Side-chain changes in a nanobody against a bacterial DUF1934 domain-containing protein

The nanobody covers a surface of beta strands and adjoining loops on a bacterial DUF1934 domain-containing protein, where aromatic and aliphatic side chains lie among polar and charged ones. Every structure and binding outcome here is a prediction, with no experimental measurement behind it.

Target sequence: MARKVKLTMVDKGELGHIYPQTVVYNVGKRNYLLAEDEEGNYLIKPVYENGTLGENIVSKKFGCYYDIIQAAYDDVTATTYICAVSLAGKTMEVYATTTLGLVSRFEFDYVIDDRKTFNFFFIEGRLYVYQGGEDANGKYTVTSIRVTEE

Starting nanobody: EVQLVESGGGVVQPGGSLRLSCAASGFTISRYDMYWYRQAAGIERELIAAISFDGDTNYVDSVKGRFTISRDNSENTMYLQMNSLRAEDTGLYYCARSPISAYGLVGRKYFGSWGQGTLVTVSS

Predicted starting complex, target first:
């Protein structure tokens, strides 16, 4: 007995530019699409409950192009964060998300290694990054990112 | 202890202006993004304006061009200048601090507490 999946296109459109980095994140029950072009310009659109995209609520430029943009949820602050890495810029940045877009950030010097896979996650309010890459033996690191207060 | 106290609300006619204040104690506002929220009757609290620690501002479309968020770091106070007020601006207005400072993440205990707010009523 074969099972069929029904696929339905609920939206289509054009952004007018190439956006190689995209991520969907939520603030509470509201969903948003963030898209970054090759020059670090980014837009944010709401994603409505029927799956359609709304008008841009944000059109801004990052300080550089980020090769990796991920959403990570922190249960301690009840906040979704956008975690971004620029390989060329050797920097990582973290932004809090709100219904108005990205606010607040901190940046820190990124320690370069040859690995190109990154994943950000929170445990007990602490931010970690997994780094792995093209090593044939699957070598990886997990680094705890500590942020010192005042 | 971290405290935020809203003031400056009142009754105003459509087209009028008000300036709300958010006095902060227990932390330095220049190190945090700061927010204004409003809550109309029967509606969930809505983020309407934000100011980053470096001065960037963001607004919901319904207030853009009419409201201006600002702060005076020497007074440790944030403001919301509200011009061209409309009936739909009626509600309780609250300020809040972001979970991220200029120096990093802050702990959970500095989240989720709301003050009493300041009431803005726009009526003819």
């Amino acid at each position: 007995m074969a099972r069929k999946v029904k696929l339905t296109m609920v939206d289509k459109g054009e952004l007018g530019h190439i956006y190689p980095q995209t991520v969907v994140y939520n603030v509470g029950k509201r969903n948003y699409l963030l898209a970054e072009d090759e020059e670090g310009n980014y837009l944010i659109k709401p994603v409505y409950e029927n799956g359609t995209l709304g008008e841009n609520i944000v059109s801004k430029k990052f300080g550089c192009y980020y090769d990796i943009i991920q959403a990570a949820y922190d249960d301690v602050t009840a906040t979704t964060y956008i975690c971004a890495v620029s390989l060329a810029g050797k920097t990582m940045e973290v932004y809090a998300t709100t219904t108005l877009g990205l606010v607040s950030r901190f940046e820190f010097d990124y320690v370069i290694d040859d690995r190109k896979t990154f994943n950000f996650f929170f445990i007990e309010g602490r931010l970690y990054v997994y780094q792995g890459g093209e090593d044939a033996n699957g070598k990886y690191t997990v680094t705890s990112i500590r942020v010192t207060e005042e | 202890e971290v405290q935020l106290v809203e003031s400056g609300g009142g009754v105003v006619q459509p087209g009028g202006s008000l300036r709300l204040s958010c006095a902060a104690s227990g932390f330095t506002i220049s190190r945090y993004d700061m927010y204004w929220y409003r809550q109309a009757a029967g509606i969930e609290r809505e983020l309407i304006a934000a100011i980053s620690f470096d001065g960037d501002t963001n607004y919901v479309d319904s207030v853009k061009g009419r409201f201006t968020i600002s702060r005076d770091n020497s007074e440790n106070t944030m403001y919301l200048q509200m011009n061209s007020l409309r009936a739909e601006d009626t509600g309780l207005y609250y300020c809040a601090r972001s979970p991220i400072s200029a120096y990093g993440l802050v702990g959970r205990k500095y989240f989720g507490s709301w003050g009493q707010g300041t009431l803005v009523t726009v009526s003819s």

Numbering runs sequentially along each chain, without an antibody scheme. All substitutions are in the binder, and each variant is built from and compared with the reference, the best design so far.

Variant I100F+Y103D alters CDR3, where Ile100 rests against target Tyr81, Ala96, Ser104, Arg105 and Phe106, and Tyr103 grazes target Val147 and Thr148. Predicted affinity is lower than for the starting reference. No reliable complex emerges, so contacts cannot show whether the bulkier ring or the new charge is responsible.

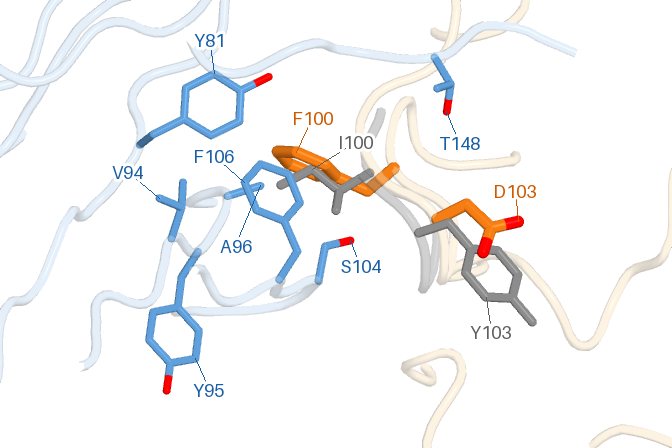
I100F+Y103D near target Tyr81, Ser104 and Phe106, with old side chains gray, new ones orange and target residues blue. Dashes in these pictures mark polar contacts in a single prediction; some don't hold up in repeat predictions, and the text doesn't count them.

L105F+F111W enlarges two CDR3 residues: Leu105, which contacts target Tyr81, Phe106 and Phe122, and Phe111, which has no steady partner. This variant is predicted to bind about as strongly as the reference, which stays. Phe105 lies against target Val147, Thr148 and Glu149, Trp111 reaches target Thr77, and binder Ile100 loses target Ala96. The new contacts may simply offset those given up.

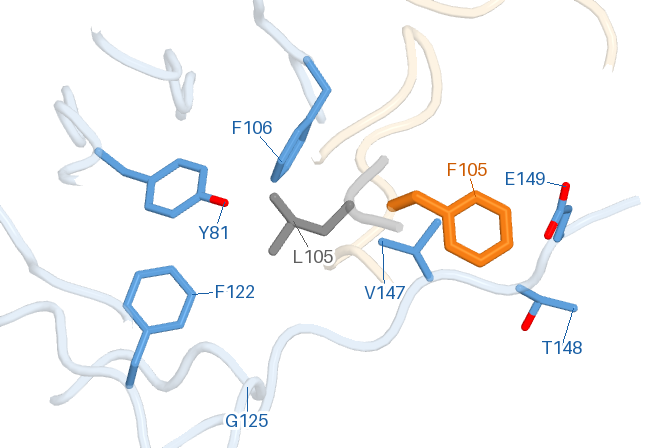
L105F with target Tyr81, Phe106, Phe122, Val147 and Glu149.

A50S+L105N replaces CDR2 Ala50, which brushes target Leu100 and Val103, and Leu105 on the three target aromatics. The predicted binding outlook is negative. The binder cannot be placed with confidence. A polar amide plausibly suits the aromatic cluster less than leucine does, though the serine may contribute.

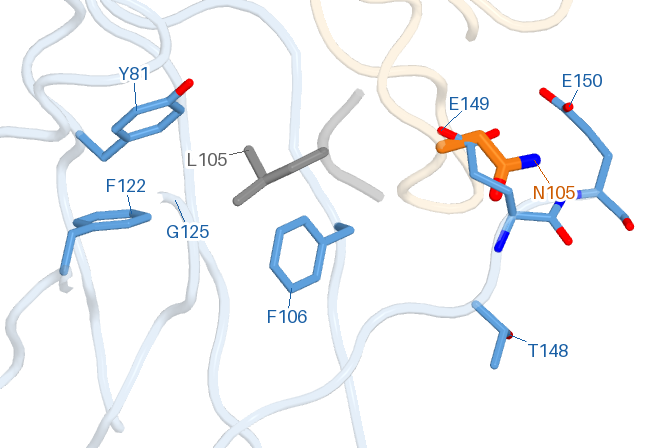
L105N, laid onto the reference pose, near target Tyr81, Phe106 and Phe122.

Y103D+L105A changes the lightly engaged Tyr103 and, again, Leu105 on the aromatic cluster. Computed affinity falls below that of the reference. There is no dependable pose to inspect, but alanine may be too short to cover the surface that leucine buries.

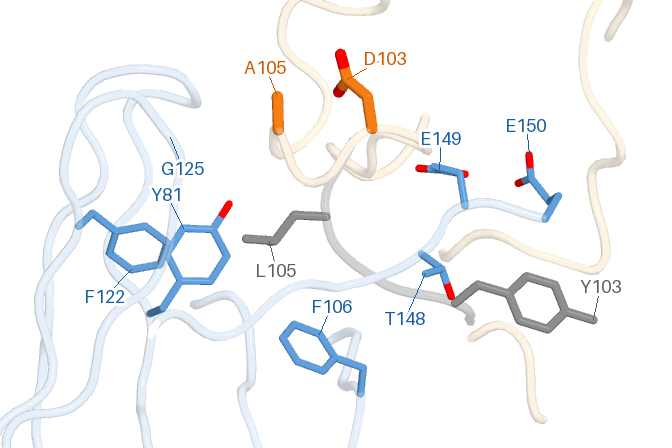
Y103D+L105A, laid onto the reference pose, near target Tyr81, Phe122 and Thr148.

D33Q+I100M+L105R replaces CDR1 Asp33, which hydrogen-bonds to target Ser104, together with Ile100 and Leu105, both on target Tyr81 and Phe106. This variant is expected to bind more weakly than the reference. It finds no convincing pose. Disturbed hydrogen bonds and a charge on a hydrophobic patch are both possible causes.

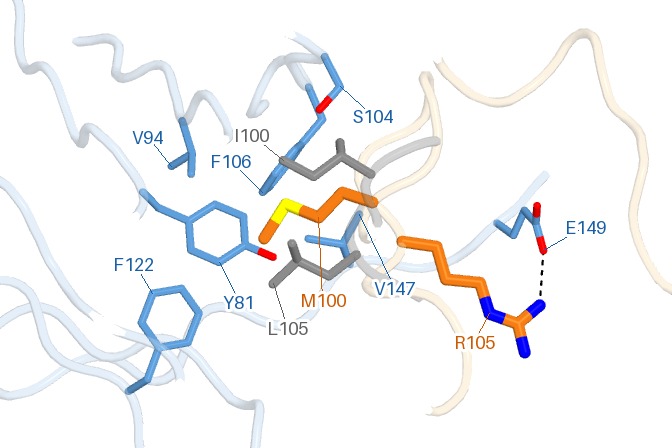
I100M+L105R near target Tyr81, Ser104, Phe106 and Phe122.

N58L+A102F changes CDR2 Asn58, which hydrogen-bonds to target Lys60 and touches target Leu100, and CDR3 Ala102, which just reaches target Phe106. The predicted outlook is strongly positive, and this variant becomes the reference. Leu58 lies against target Leu100, Gly101 and Val103, while Phe102 settles among target Tyr81, Val94, Phe106, Phe122 and Val147.

The pose shifts, bringing binder Phe53, Val60 and Tyr103 onto target Ser104, Leu100 and Val147, respectively. Binder Ser98 loses its hydrogen bond to target Ser104, binder Ile100 leaves target Ala96 and Ser104, and binder Leu105 no longer holds a steady contact. Burying hydrophobic surface at two patches probably outweighs these losses, although neither substitution can be credited alone.

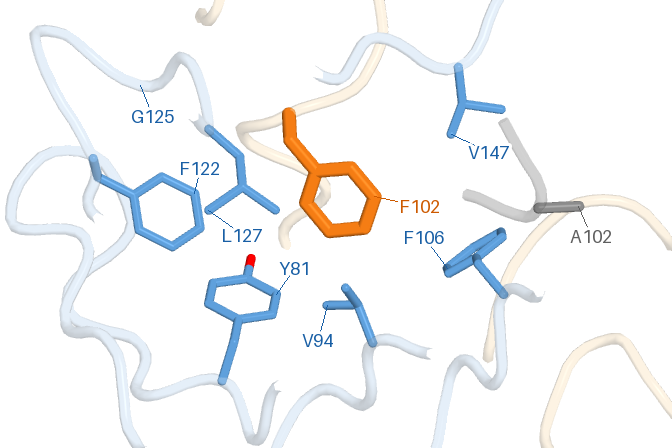
A102F, with the old binder laid onto the new pose, among target Tyr81, Val94, Phe106 and Phe122.

Y32N+S52Y alters CDR1 Tyr32, which has no stable contact, and CDR2 Ser52, which sits against target Val103. Predicted affinity is far lower than for the new reference. No trustworthy complex forms. Tyrosine may not fit the space serine occupies, or Tyr32 may support the binder's own loops.

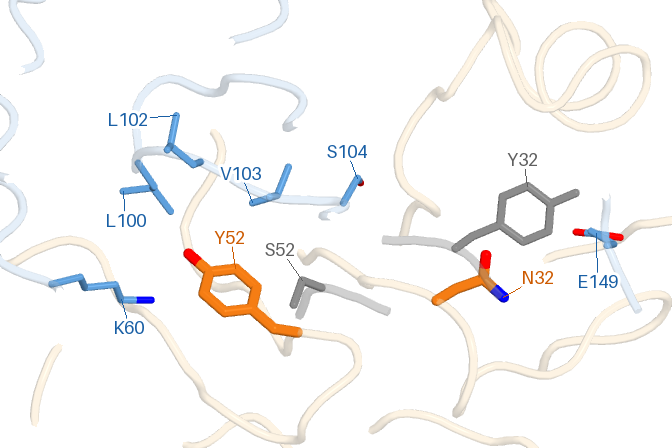
Y32N+S52Y with target Lys60, Val103, Ser104 and Glu149.

D33Y+Y103M replaces Asp33, which touches target Val103 and hydrogen-bonds to target Ser104, and Tyr103, now on target Phe106 and Val147. This variant is modelled as binding much more weakly than the reference. Its placement is uncertain, but a large ring at a short polar contact is a reasonable suspect.

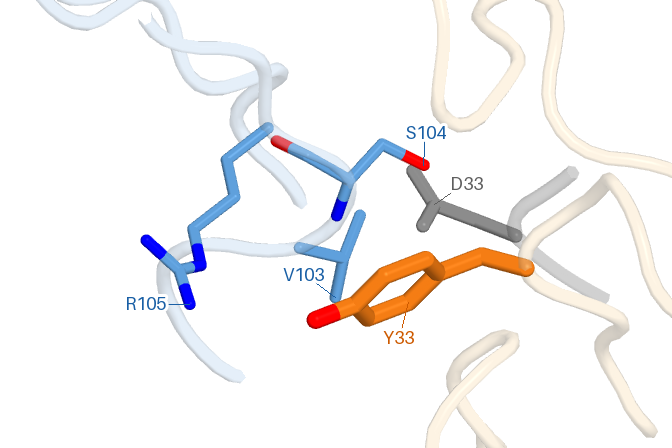
D33Y beside target Val103, Ser104 and Arg105.

L58Q+F102E puts polar side chains in place of Leu58, on the target's Leu100 to Val103 stretch, and Phe102, in the aromatic cluster. The computed outlook is negative. Gln58 keeps target Leu100 and hydrogen-bonds to the backbone of target Leu102, but Glu102 holds no contact. In a shifted pose, binder Leu105 returns to target Tyr81 and Phe106. The cluster probably disfavors a buried carboxylate, and the returning leucine seems not to compensate.

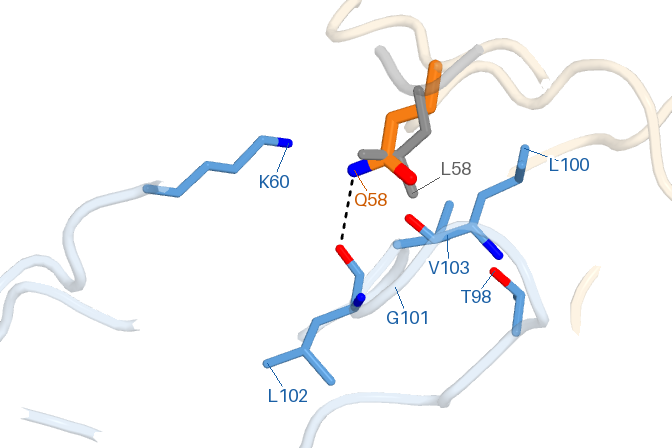
L58Q near target Lys60, Leu100, Leu102 and Val103.

Y32T+D54T+K109D spans all three CDRs. Asp54 forms a salt bridge with target Arg105, while Tyr32 and Lys109 lack steady partners. Expected affinity is far below that of the reference. With no reliable pose, loss of the salt bridge is only one candidate, alongside the charge reversal and altered loop support.

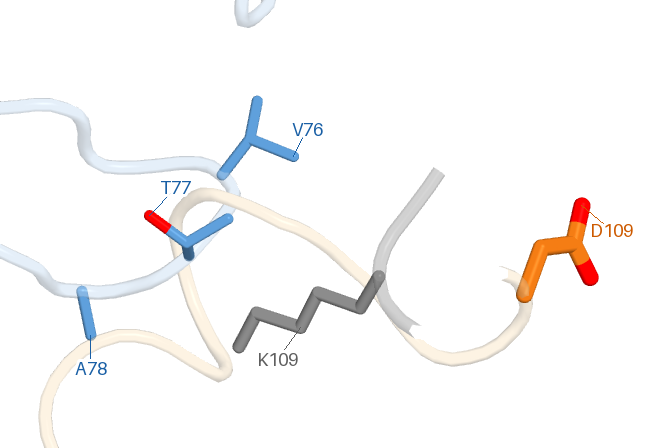
K109D, laid onto the reference pose, near target Val76, Thr77 and Ala78.

S101P+K109E changes the unengaged Lys109 and CDR3 Ser101, which hydrogen-bonds to target Asp74 and touches target Thr77 and Gly125. This variant is predicted to bind far more weakly than the reference. It cannot be positioned reliably. Proline may distort the backbone next to binder Phe102, and an acid at position 109 is again a possible burden.

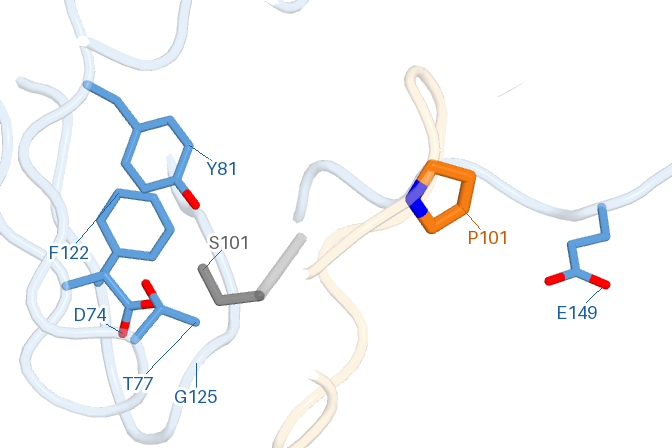
S101P, laid onto the reference pose, near target Asp74, Thr77 and Gly125.

L58I+Y59M+Y103I replaces Leu58, on target Leu100, Gly101 and Val103; Tyr59, which skims target Leu100; and Tyr103, on target Phe106 and Val147. The modelled outlook is negative. Ile58 loses target Gly101, Met59 remains marginal, and Ile103 trades target Phe106 for Glu149. Isoleucine's branching may fit position 58 less closely, but the effects are not separated.

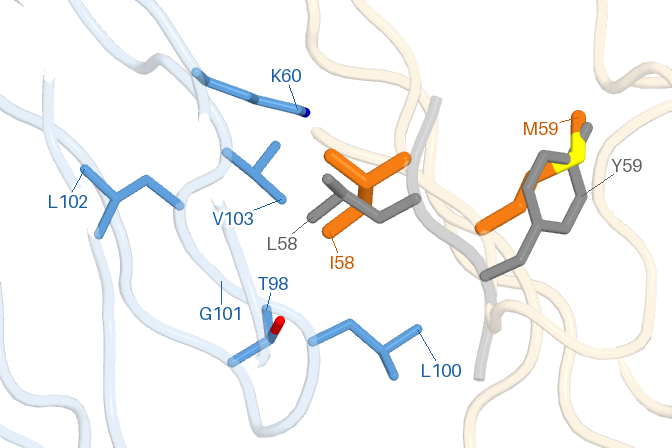
L58I+Y59M near target Leu100, Gly101 and Val103.

Y35F+L105I removes the hydroxyl of CDR1 Tyr35, which contacts target Thr98, and reshapes the disengaged Leu105. Predicted affinity is lower than for the reference. The pose shifts and Phe35 adds target Val103. Ile105 takes up target Tyr81, Phe106 and Phe122, while binder Phe102 loses target Phe106, Phe122 and Val147. This suggests that positions 102 and 105 compete for one patch, which Phe102 fills better.

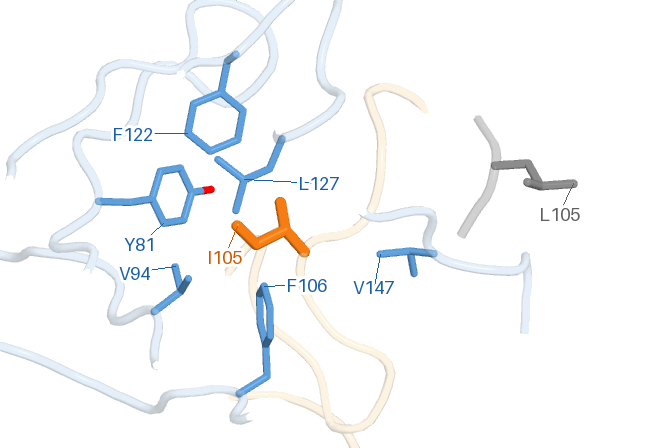
L105I, with the old binder laid onto the new pose, near target Tyr81, Phe106 and Phe122.

L58Q+F102Y changes Leu58 beside target Leu100 and adds a hydroxyl to Phe102 in the aromatic cluster. This variant is computed to bind more weakly than the reference. The pose moves, leaving Gln58 with only glancing contacts and Tyr102 with no steady ones, and binder Phe53, Val60 and Tyr103 each lose a partner. The hydroxyl may be costly to bury, though Gln58 accompanies both replacements of Phe102 and could account for part of each decline.

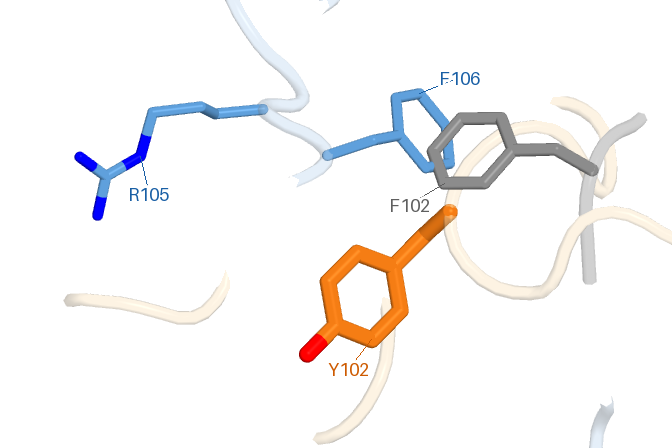
F102Y, with the old binder laid onto the new pose, near target Arg105 and Phe106.

I100M+K109H alters Ile100, now only brushing target Tyr81, and the unpartnered Lys109. The predicted outlook is neutral, and the reference stays. Met100 makes fuller contact with target Tyr81, His109 remains free, and binder Tyr103 loses target Val147. A small gain and a small loss may cancel.

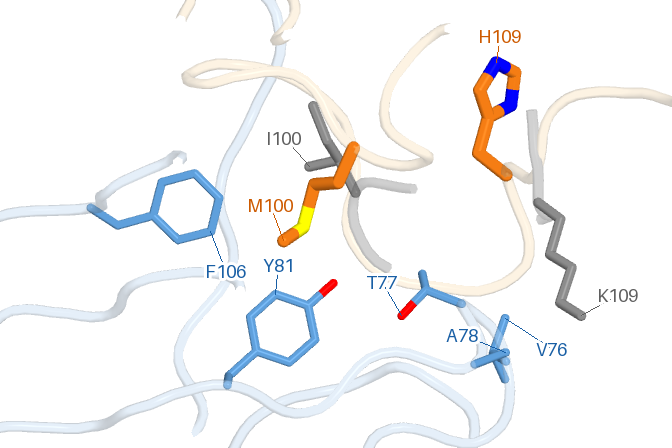
I100M+K109H near target Val76, Thr77, Tyr81 and Phe106.

R31Y+Y35L+S101Y replaces CDR1 Arg31, which grazes target Glu149 and Glu150; Tyr35, on target Thr98; and Ser101, among target Asp74, Thr77 and Gly125. Computed affinity is far lower than for the reference. No credible pose is available to explain this, although crowding at position 101 or loss of the ring at 35 is plausible.

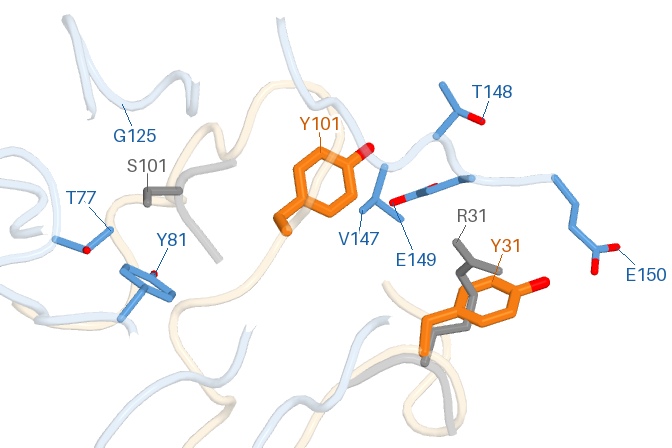
R31Y+S101Y, laid onto the reference pose, near target Thr77, Gly125, Glu149 and Glu150.

S101G+Y103D+V106P changes three CDR3 residues: Ser101, hydrogen-bonded to target Asp74; Tyr103, on target Phe106 and Val147; and Val106, without steady contact. This variant is predicted to bind more strongly than the reference and replaces it. Gly101 lightly touches target Thr77, Tyr81 and Val147, Asp103 skims target Gly125 and Arg146, and Pro106 stays free. Binder Phe102 gains target Arg146.

These contacts hardly explain the improvement. Glycine and proline may favor a loop shape that seats Phe102, and the aspartate may benefit from the nearby target arginine. Y103D also appears in two earlier variants with weaker predicted binding, so either its effect depends on context or its companions dominate.

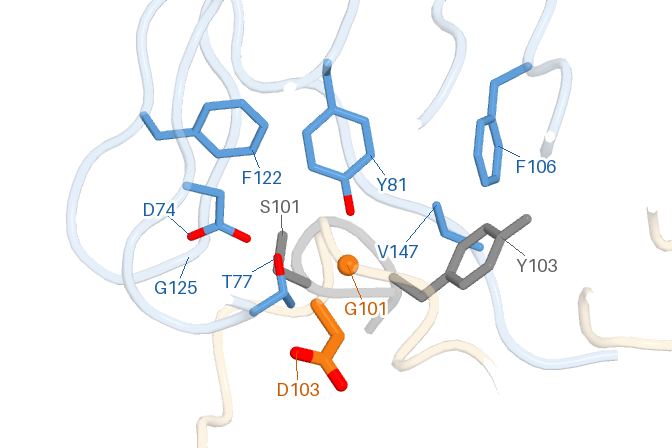
S101G+Y103D near target Asp74, Thr77, Tyr81, Gly125 and Val147.

L105A+R108P replaces Leu105, still without steady contact, and CDR3 Arg108, which forms a salt bridge with target Glu149. The predicted outlook is strongly negative. No dependable complex results. Proline removes the charge and may bend the loop unfavorably, while Leu105 could have a structural role within the binder.

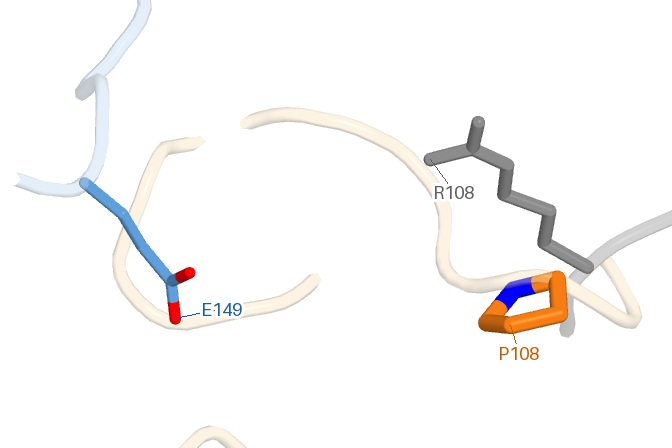
R108P beside target Glu149.

The best design overall carries N58L+S101G+A102F+Y103D+V106P. Its predicted binding is far better than that of the start, and its modelled interface is moderately confident.

Final nanobody: EVQLVESGGGVVQPGGSLRLSCAASGFTISRYDMYWYRQAAGIERELIAAISFDGDTLYVDSVKGRFTISRDNSENTMYLQMNSLRAEDTGLYYCARSPIGFDGLPGRKYFGSWGQGTLVTVSS

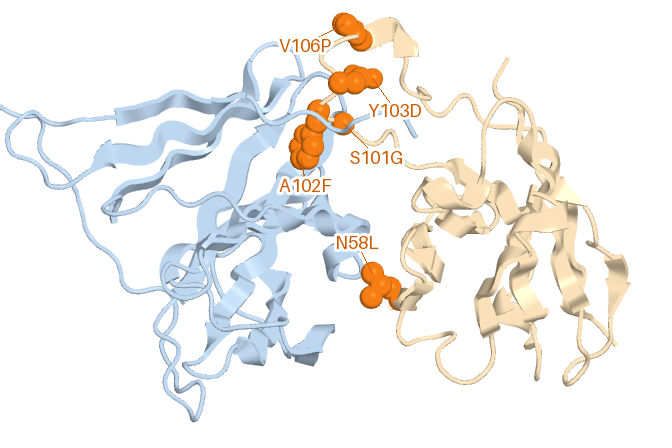
The final complex, with the target pale blue, the binder pale orange and side chains that differ from the start as orange spheres.

The predictions favor a binder that covers two hydrophobic patches. Phenylalanine at binder position 102 fills the larger, formed by target Tyr81, Val94, Phe106, Phe122, Leu127, Arg146 and Val147. Leucine at 58, with framework Leu47 and Val60, covers target Leu100, while binder Tyr35 rests on target Thr98. Between the patches, short polar side chains are favored: binder Asp33 and Ser52 hydrogen-bond to target Ser104. Binder Asp56 and Arg108 add salt bridges to target Lys60 and Glu149, respectively, and the preferred CDR3 combines Gly101, Asp103 and Pro106.

The cautions are less certain, because every variant carries several substitutions. In the binder, the predictions lean against polar replacements at 58 and 102, large rings at 33, 52 and 101, proline at 101 or 108, and acids at 109. They also favor keeping Asp54, Tyr35 and Leu105, and avoiding changes that draw Phe102 out of the target's aromatic cluster.